Scientist: The starting design is an 81-residue minibinder, and the target is an endospore appendages core domain-containing protein from Bacillaceae.

The target sequence: MCGVYSDSGSACCPQAQIVQEEICGNINELLVAETLWEAPAGSYVSATFQVFNSASSAGSIVTAGDVVLTALPGNTVSESVNNPTLFTVTTLAGITGTYCITLYKRVLA

The starting binder: HKKKKKLTRKEIAKIIAKAFKEIVENGKNAEEAEEAFDEFMDEFKENVDLDDEQEEYIEELFENFKDMIKEVFDLKKGGHS

Structure prediction before any mutation:
């Protein structure tokens, strides 16, 4: 979505055949290593995984898979990795939060 | 499948998270829960064929869950429910 028609190298108009996808959802129940996203190896170039834990939550949210993060109540944590394949979440009861996964993949030429 | 199975990161994460949940729910205090979790991890490593990368992954995951144990029991002491 570039708003500039410059041919001379606008940074916002990539021709690199990289597509961004974003997946977000709610975390509002007891989860035990719940897979929120997975893909075969090589499907994506990179990803940023983000988790927000509500200040009203009874405890932390722990992620696993390609990133291992702990989100304390009231905090947002995130991490980027190459070649992502798996994102899981573990919570205790009484957790409210959200997650977002920003994914980058190469489209066929 | 008569030998130790090689596990994927997904399977490792699920097994460890399930053990964490049970230990925290059954534990009386943080010290007992941490000891139980340490014992679980020792048994897990003895029963699963792990390479160096998997052991490093597990150690990182273990540290995060141990921190969560402390938080859970601190909240129980100072909070409701």
């Amino acid at each position: 979505m570039c708003g500039v028609y410059s041919d001379s190298g606008s940074a916002c108009c990539p021709q690199a055949q990289i597509v961004q996808e974003e997946i977000c959802g709610n975390i509002n129940e007891l989860l035990v290593a719940e897979t929120l996203w997975e893909a075969p190896a090589g499907s994506y170039v990179s990803a940023t995984f983000q988790v927000f834990n509500s200040a009203s939550s009874a405890g932390s949210i722990v992620t696993a898979g390609d990133v291992v993060l702990t989100a304390l109540p009231g905090n947002t944590v995130s991490e980027s990795v190459n070649n992502p394949t798996l994102f899981t979440v573990t919570t205790l009861a009484g957790i409210t939060g959200t997650y977002c996964i920003t994914l980058y993949k190469r489209v066929l030429a | 499948h008569k030998k130790k199975k090689k596990l994927t990161r997904k399977e490792i994460a699920k097994i460890i998270a399930k053990a964490f949940k049970e230990i925290v729910e059954n534990g009386k205090n943080a010290e007992e829960a941490e000891e139980a979790f340490d014992e679980f991890m020792d048994e897990f490593k003895e029963n699963v064929d792990l390479d160096d990368e998997q052991e490093e992954y597990i150690e990182e995951l273990f540290e995060n869950f141990k921190d969560m144990i402390k938080e859970v029991f601190d909240l129980k002491k100072g909070g409701h429910s």

How does it sit?

Colleague: The predictions give it no reliable position on the target. All the structures and binding effects here are computed, and however believable, none is measured.

Scientist: The first step is A13L+E63K, in binder helices 1 and 3, with no established contacts to start from. What happens?

Colleague: It ranks better and becomes the baseline, the design that further changes build on. L13 rests against target A33, A64 and T88, while K63 makes no lasting contact. Leucine plausibly covers a patch that alanine is too short to reach, though the changes aren't tested apart.

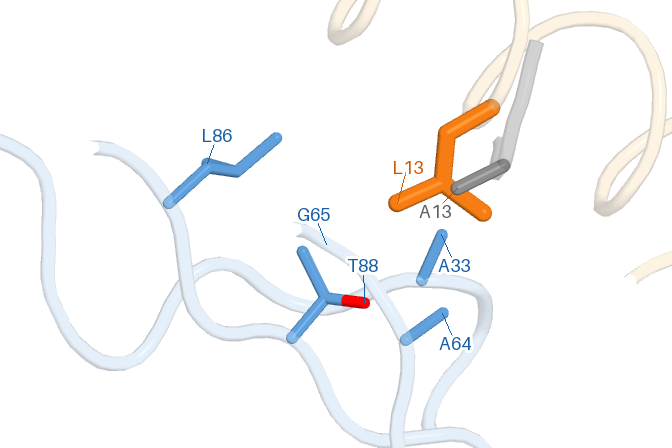
A13L beside target A33, A64 and T88, with the old side chain gray, the new one orange and target residues blue. The close-ups each come from a single predicted structure, whose polar contacts are dashed; only those that persist from model to model count as bonds in the text.

Scientist: What about F20Y in helix 1, where phenylalanine lies against target T90 and L92?

Colleague: Predicted affinity increases, so it stays. Y20 touches target V32 and T90. Binder N64 gains target V62, while binder A17 loses V32 and A33. The ring seems to sit differently, but no hydrogen bond to the target explains the hydroxyl's benefit.

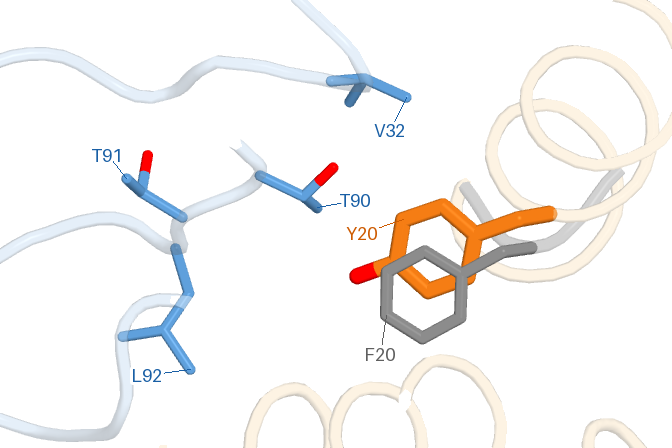
F20Y with target V32, T90 and L92.

Scientist: Binder K10, in the same helix, forms a salt bridge with target E38 and touches L86. And K10R?

Colleague: That ranks worse and is dropped. Arginine keeps both contacts and adds packing and a backbone hydrogen bond with target T85, but binder L13 loses A33 and T88. The new grip may cost a more useful one.

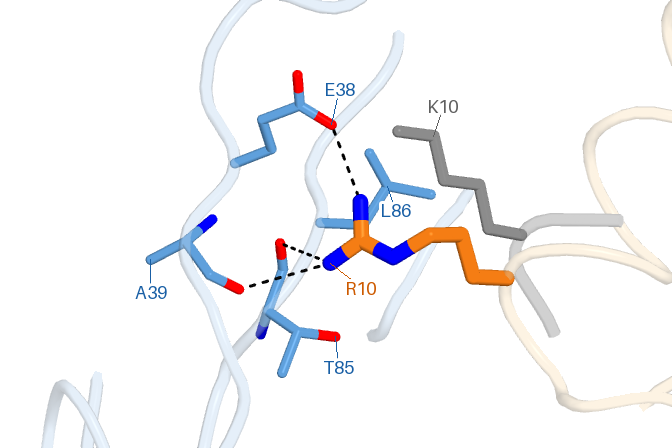
K10R with target E38, T85 and L86.

Scientist: Next is Y20F+E71I. Y20 touches target V32 and T90. E71, in helix 3, hydrogen bonds to the side chain and backbone of target S60 and lies against S60 and L92.

Colleague: Predicted affinity decreases sharply, so the baseline stands. The binder no longer settles in a reliable position. Isoleucine cannot make those hydrogen bonds, but either change could be responsible.

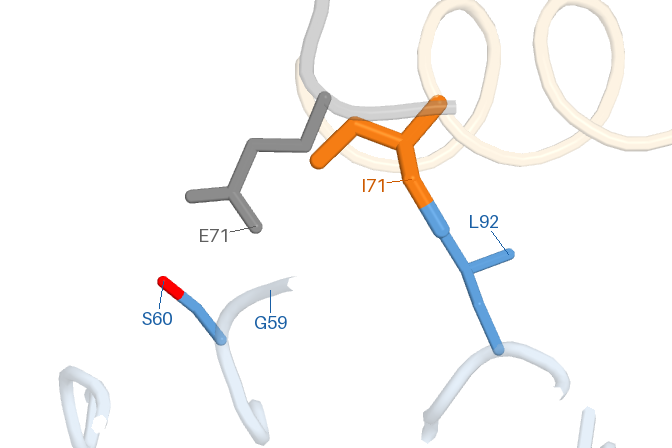
E71I with target G59, S60 and L92.

Scientist: How about K10R+M68L? K10 meets target E38 and L86, and M68, in helix 3, sits against target S60, V62, T90 and L92.

Colleague: The pair is predicted to be beneficial, and both carry forward. Each new residue keeps its predecessor's partners. Since K10R alone ranks worse, M68L appears to make the difference. Leucine is less flexible than methionine and may fit this largely nonpolar patch more snugly.

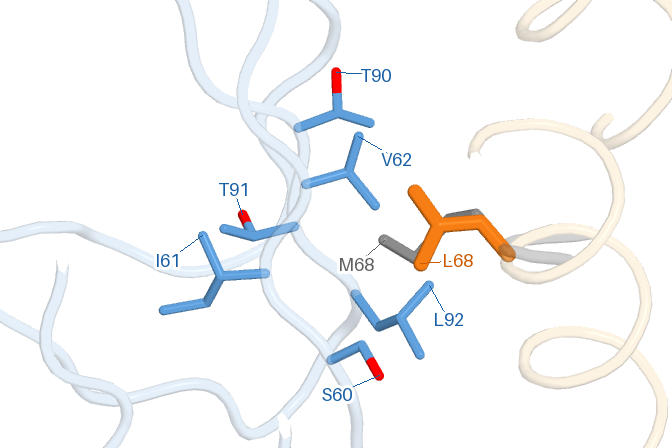
M68L with target S60, V62, T90 and L92.

Scientist: Then K3S+Y20F. K3 is in a binder loop with no regular target contact, and Y20 lies on target V32 and T90.

Colleague: This ranks far worse and is discarded. S3 makes no lasting contact either, and F20 keeps T90 but loses V32. Given the earlier gain from F20Y, losing tyrosine is the likelier cause.

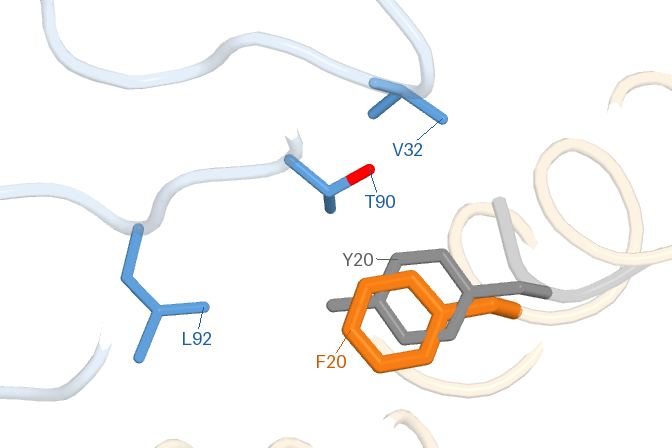
Y20F with target V32, T90 and L92.

Scientist: What does E71D do? The glutamate hydrogen bonds to target S60 and touches L92.

Colleague: It is predicted to be strongly deleterious, and E71 stays. Aspartate still touches L92, but the bonds to S60 vanish. It has the same charge and is one carbon shorter, so reach probably matters.

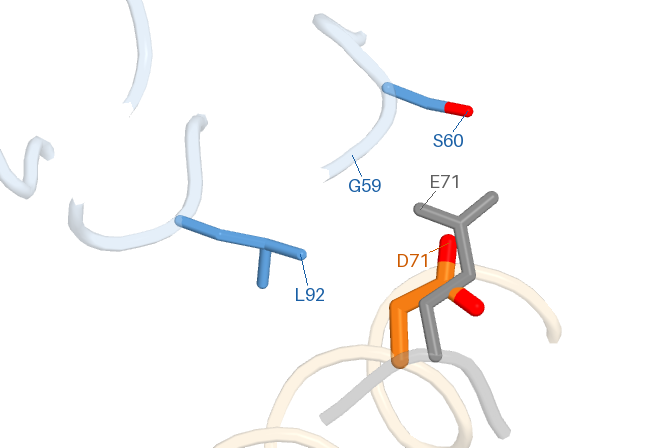
E71D with target G59, S60 and L92.

Scientist: And E71F, putting a ring at that same spot by target S60 and L92?

Colleague: Far worse in the ranking, so it isn't kept. The binder's placement becomes uncertain. Phenylalanine cannot hydrogen bond to S60, and nonpolar bulk apparently doesn't compensate.

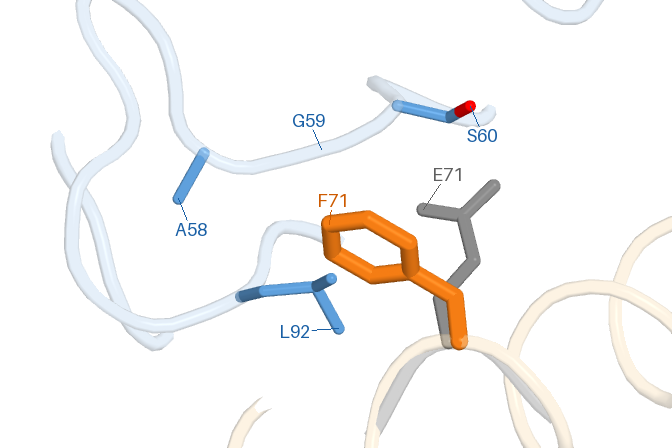
E71F overlaid on the earlier design's pose, with target A58, G59, S60 and L92.

Scientist: E71Y offers a ring with a hydroxyl in place of the glutamate bonded to target S60. How does it fare?

Colleague: Predicted affinity again decreases steeply, leaving the baseline as it is. No dependable pose emerges. The hydroxyl, at the end of a rigid ring, presumably cannot stand in for the carboxylate.

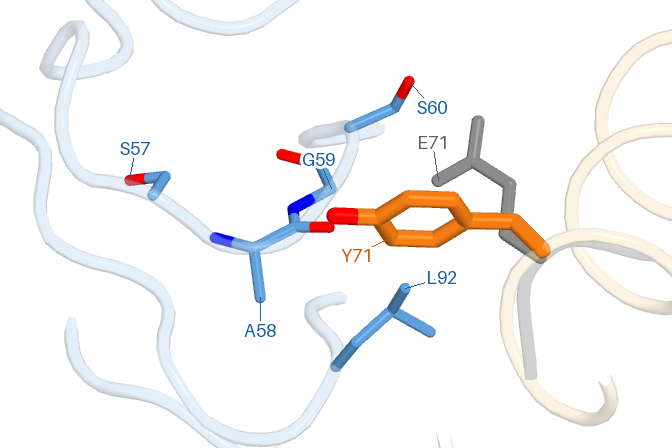
E71Y overlaid on the earlier design's pose, with target S57, G59, S60 and L92.

Scientist: Now I16V+F44I+D67I, in helices 1, 2 and 3 respectively. None of the old residues consistently touches the target.

Colleague: The set ranks better and is adopted. I67 meets target T70, while V16 and I44 remain outside the interface. Binder E71 adds target G59, and binder K21 loses V32. Isoleucine against threonine's methyl group could help, but so could altered packing within the binder.

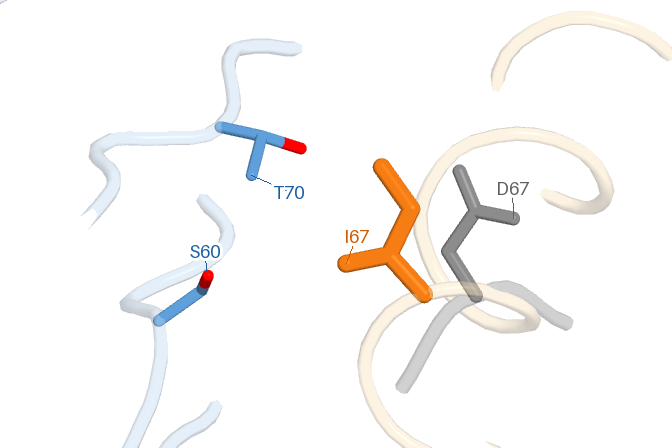
D67I with target S60 and T70.

Scientist: What about Y20A+E60R+F65L? Y20 covers target V32 and T90. In helix 3, E60 touches target V68 and F65 touches T90.

Colleague: Predicted affinity decreases, and none is kept. A20 only grazes target L92. R60 keeps V68, bonds to its backbone and forms a salt bridge with target E79, and L65 touches V62 and T90. Binder K21 gains V32 and L92, but binder L61 loses V68 and E71 loses L92. Removing the tyrosine ring may outweigh the gains.

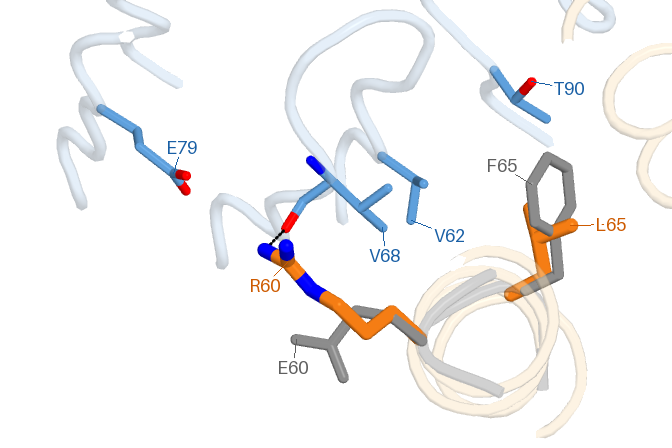
E60R and F65L with target V62, V68, E79 and T90.

Scientist: E35K+F40R+G78A changes two residues in helix 2 and one in helix 3, none in lasting contact with the target. The result?

Colleague: It is predicted to be beneficial and becomes the baseline. The new residues have no regular target partners either, so contacts don't explain it. Added positive charge or alanine's preference for helices might contribute.

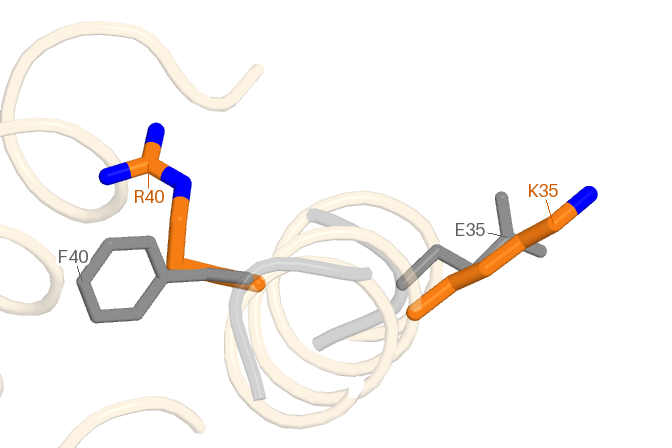
E35K and F40R, with no target residue near enough to draw.

Scientist: And D42Q, in helix 2, where the aspartate is outside the interface?

Colleague: Predicted to be neutral, so D42 stays. Glutamine finds no target partner either, and this charge seems to matter little.

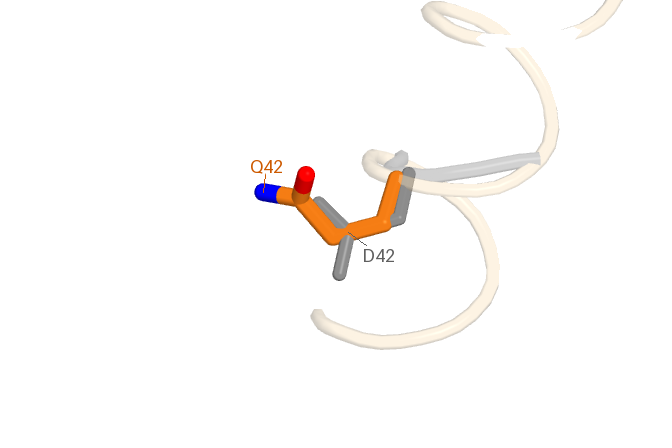
D42Q, with no target residue close enough to show.

Scientist: Suppose it's D42Q+L50M, adding a change to a binder loop residue that is also off the interface.

Colleague: That ranks about level, and the baseline holds. Neither new residue engages the target. Binder L13 loses target A33, apparently at little cost.

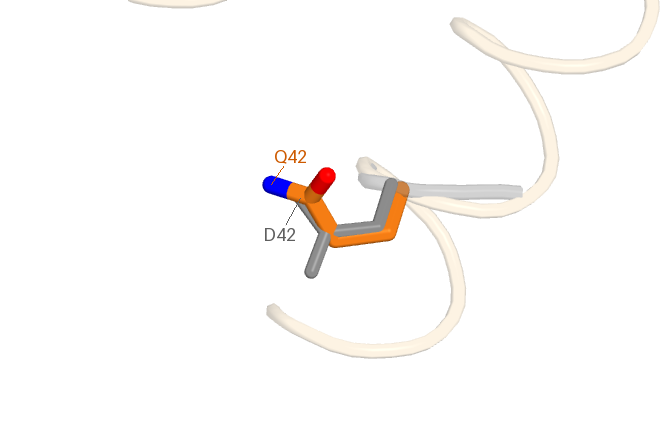
D42Q, again with no target residue in drawing range.

Scientist: Next, V72Y+G79A. V72, in helix 3, just brushes target L92, and G79, in a binder loop, has no stable contact.

Colleague: Predicted affinity is essentially unchanged, and neither is retained. Y72 leans on L92 as binder E71 loses it, and A79 adds no contact. It looks like an even trade.

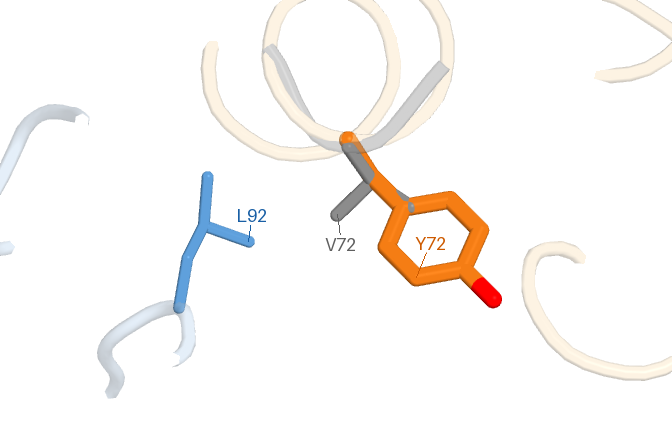
V72Y with target L92.

Scientist: What of R10H+L13R+E71R? R10 meets target E38 and L86, L13 covers A33, A64 and T88, and E71 bonds to S60 and touches G59 and L92.

Colleague: It ranks far worse and is set aside. No reliable placement remains. Histidine is mostly uncharged, R13 brings charge to a largely nonpolar patch, and R71 reverses glutamate's charge. Any of these could do harm.

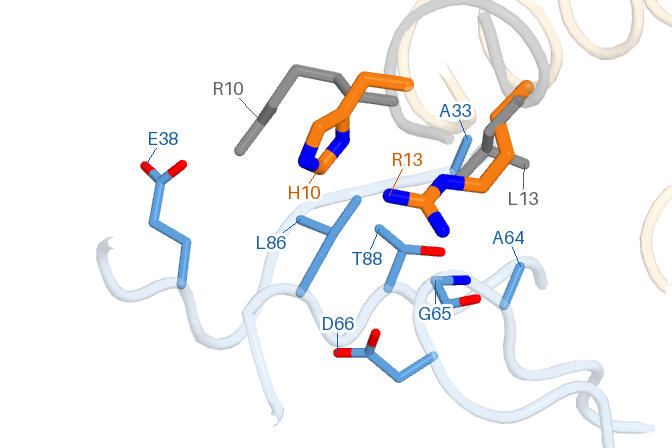
L13R and R10H overlaid on the earlier design's pose, with target A33, E38, A64, L86 and T88.

Scientist: Then Y20L+Y57F+E60K. Y20 touches target V32 and T90. Y57, in helix 3, bonds to the backbone of target G65 and lies against G65 and V68, and E60 also touches V68.

Colleague: The combination is predicted to be deleterious and isn't kept. L20 meets L92 instead. F57 keeps its packing but loses the hydrogen bond, and K60 stays on V68. Binder R9 bonds to the G65 backbone, and binder V72 takes over L92 from E71. Losing either tyrosine could explain the decline.

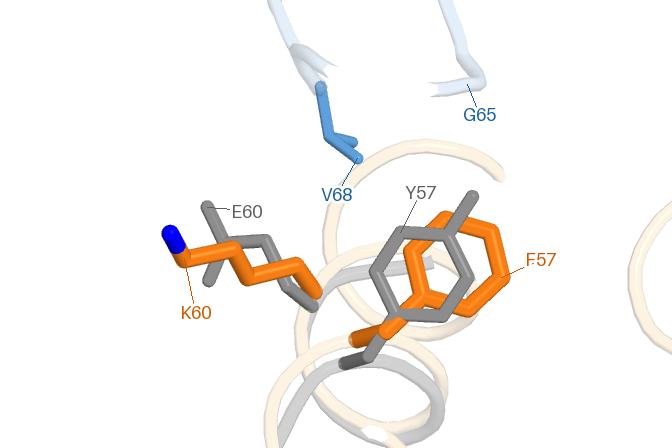
Y57F and E60K with target G65 and V68.

Scientist: And L13W+E60R+L75M? L13 sits on target A33, A64 and T88, E60 on V68, and L75, in helix 3, on A58 and L92.

Colleague: It ranks worse, so the baseline remains. W13 keeps leucine's partners and adds target L86, R60 again bonds to the V68 backbone and E79, and binder V72 gains L92. M75 keeps L92 but loses A58. That loss or tryptophan's bulk may be the cost, though E60R is also untested alone.

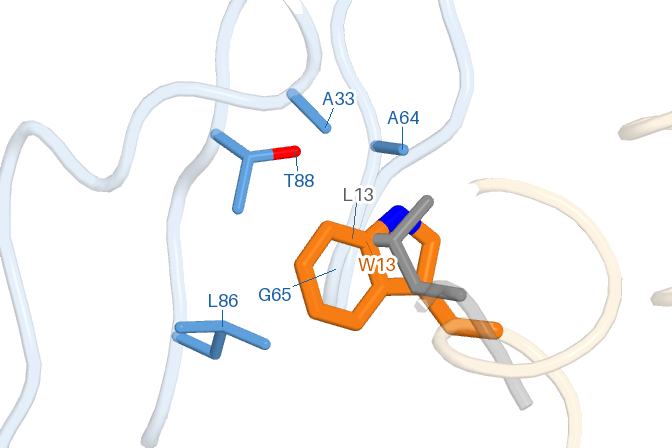
L13W with target A33, A64, L86 and T88.

Scientist: Which design is best overall?

Colleague: The one reached with E35K+F40R+G78A, which also carries K10R+A13L+I16V+F20Y+F44I+E63K+D67I+M68L. It ranks far better than the start, with a confidently predicted interface.

Its sequence: HKKKKKLTRREILKIVAKAYKEIVENGKNAEEAEKAFDERMDEIKENVDLDDEQEEYIEELFKNFKILIKEVFDLKKAGHS

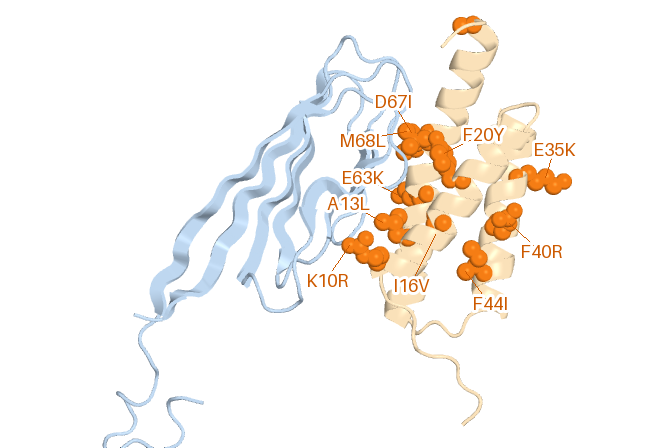
The final complex, with the target pale blue, the binder pale orange and side chains that differ from the start as orange spheres.

Scientist: So what does this target want from a binder?

Colleague: The predictions favor two helices laying mostly nonpolar side chains across its strands and loops, with well-placed polar contacts. In helix 1, that means leucine at 13 against target A33, A64 and T88, tyrosine at 20 against V32 and T90, and a positive charge at 10 facing E38.

In helix 3, the clearest preference is glutamate at 71, long enough to hydrogen bond to target S60. Binder L68 and F65 cover target V62 and T90, and binder L75 covers A58 and L92. Binder Y57 bonds to the target G65 backbone, N64 bonds to T70, I67 lies against T70, and E60 and L61 flank target V68, though none of these is tested singly.

The predictions argue against shortening E71, swapping it for a ring, or giving up Y20, and more tentatively against charge or extra bulk at 13. Extra contacts alone are a poor guide, since they can displace existing ones.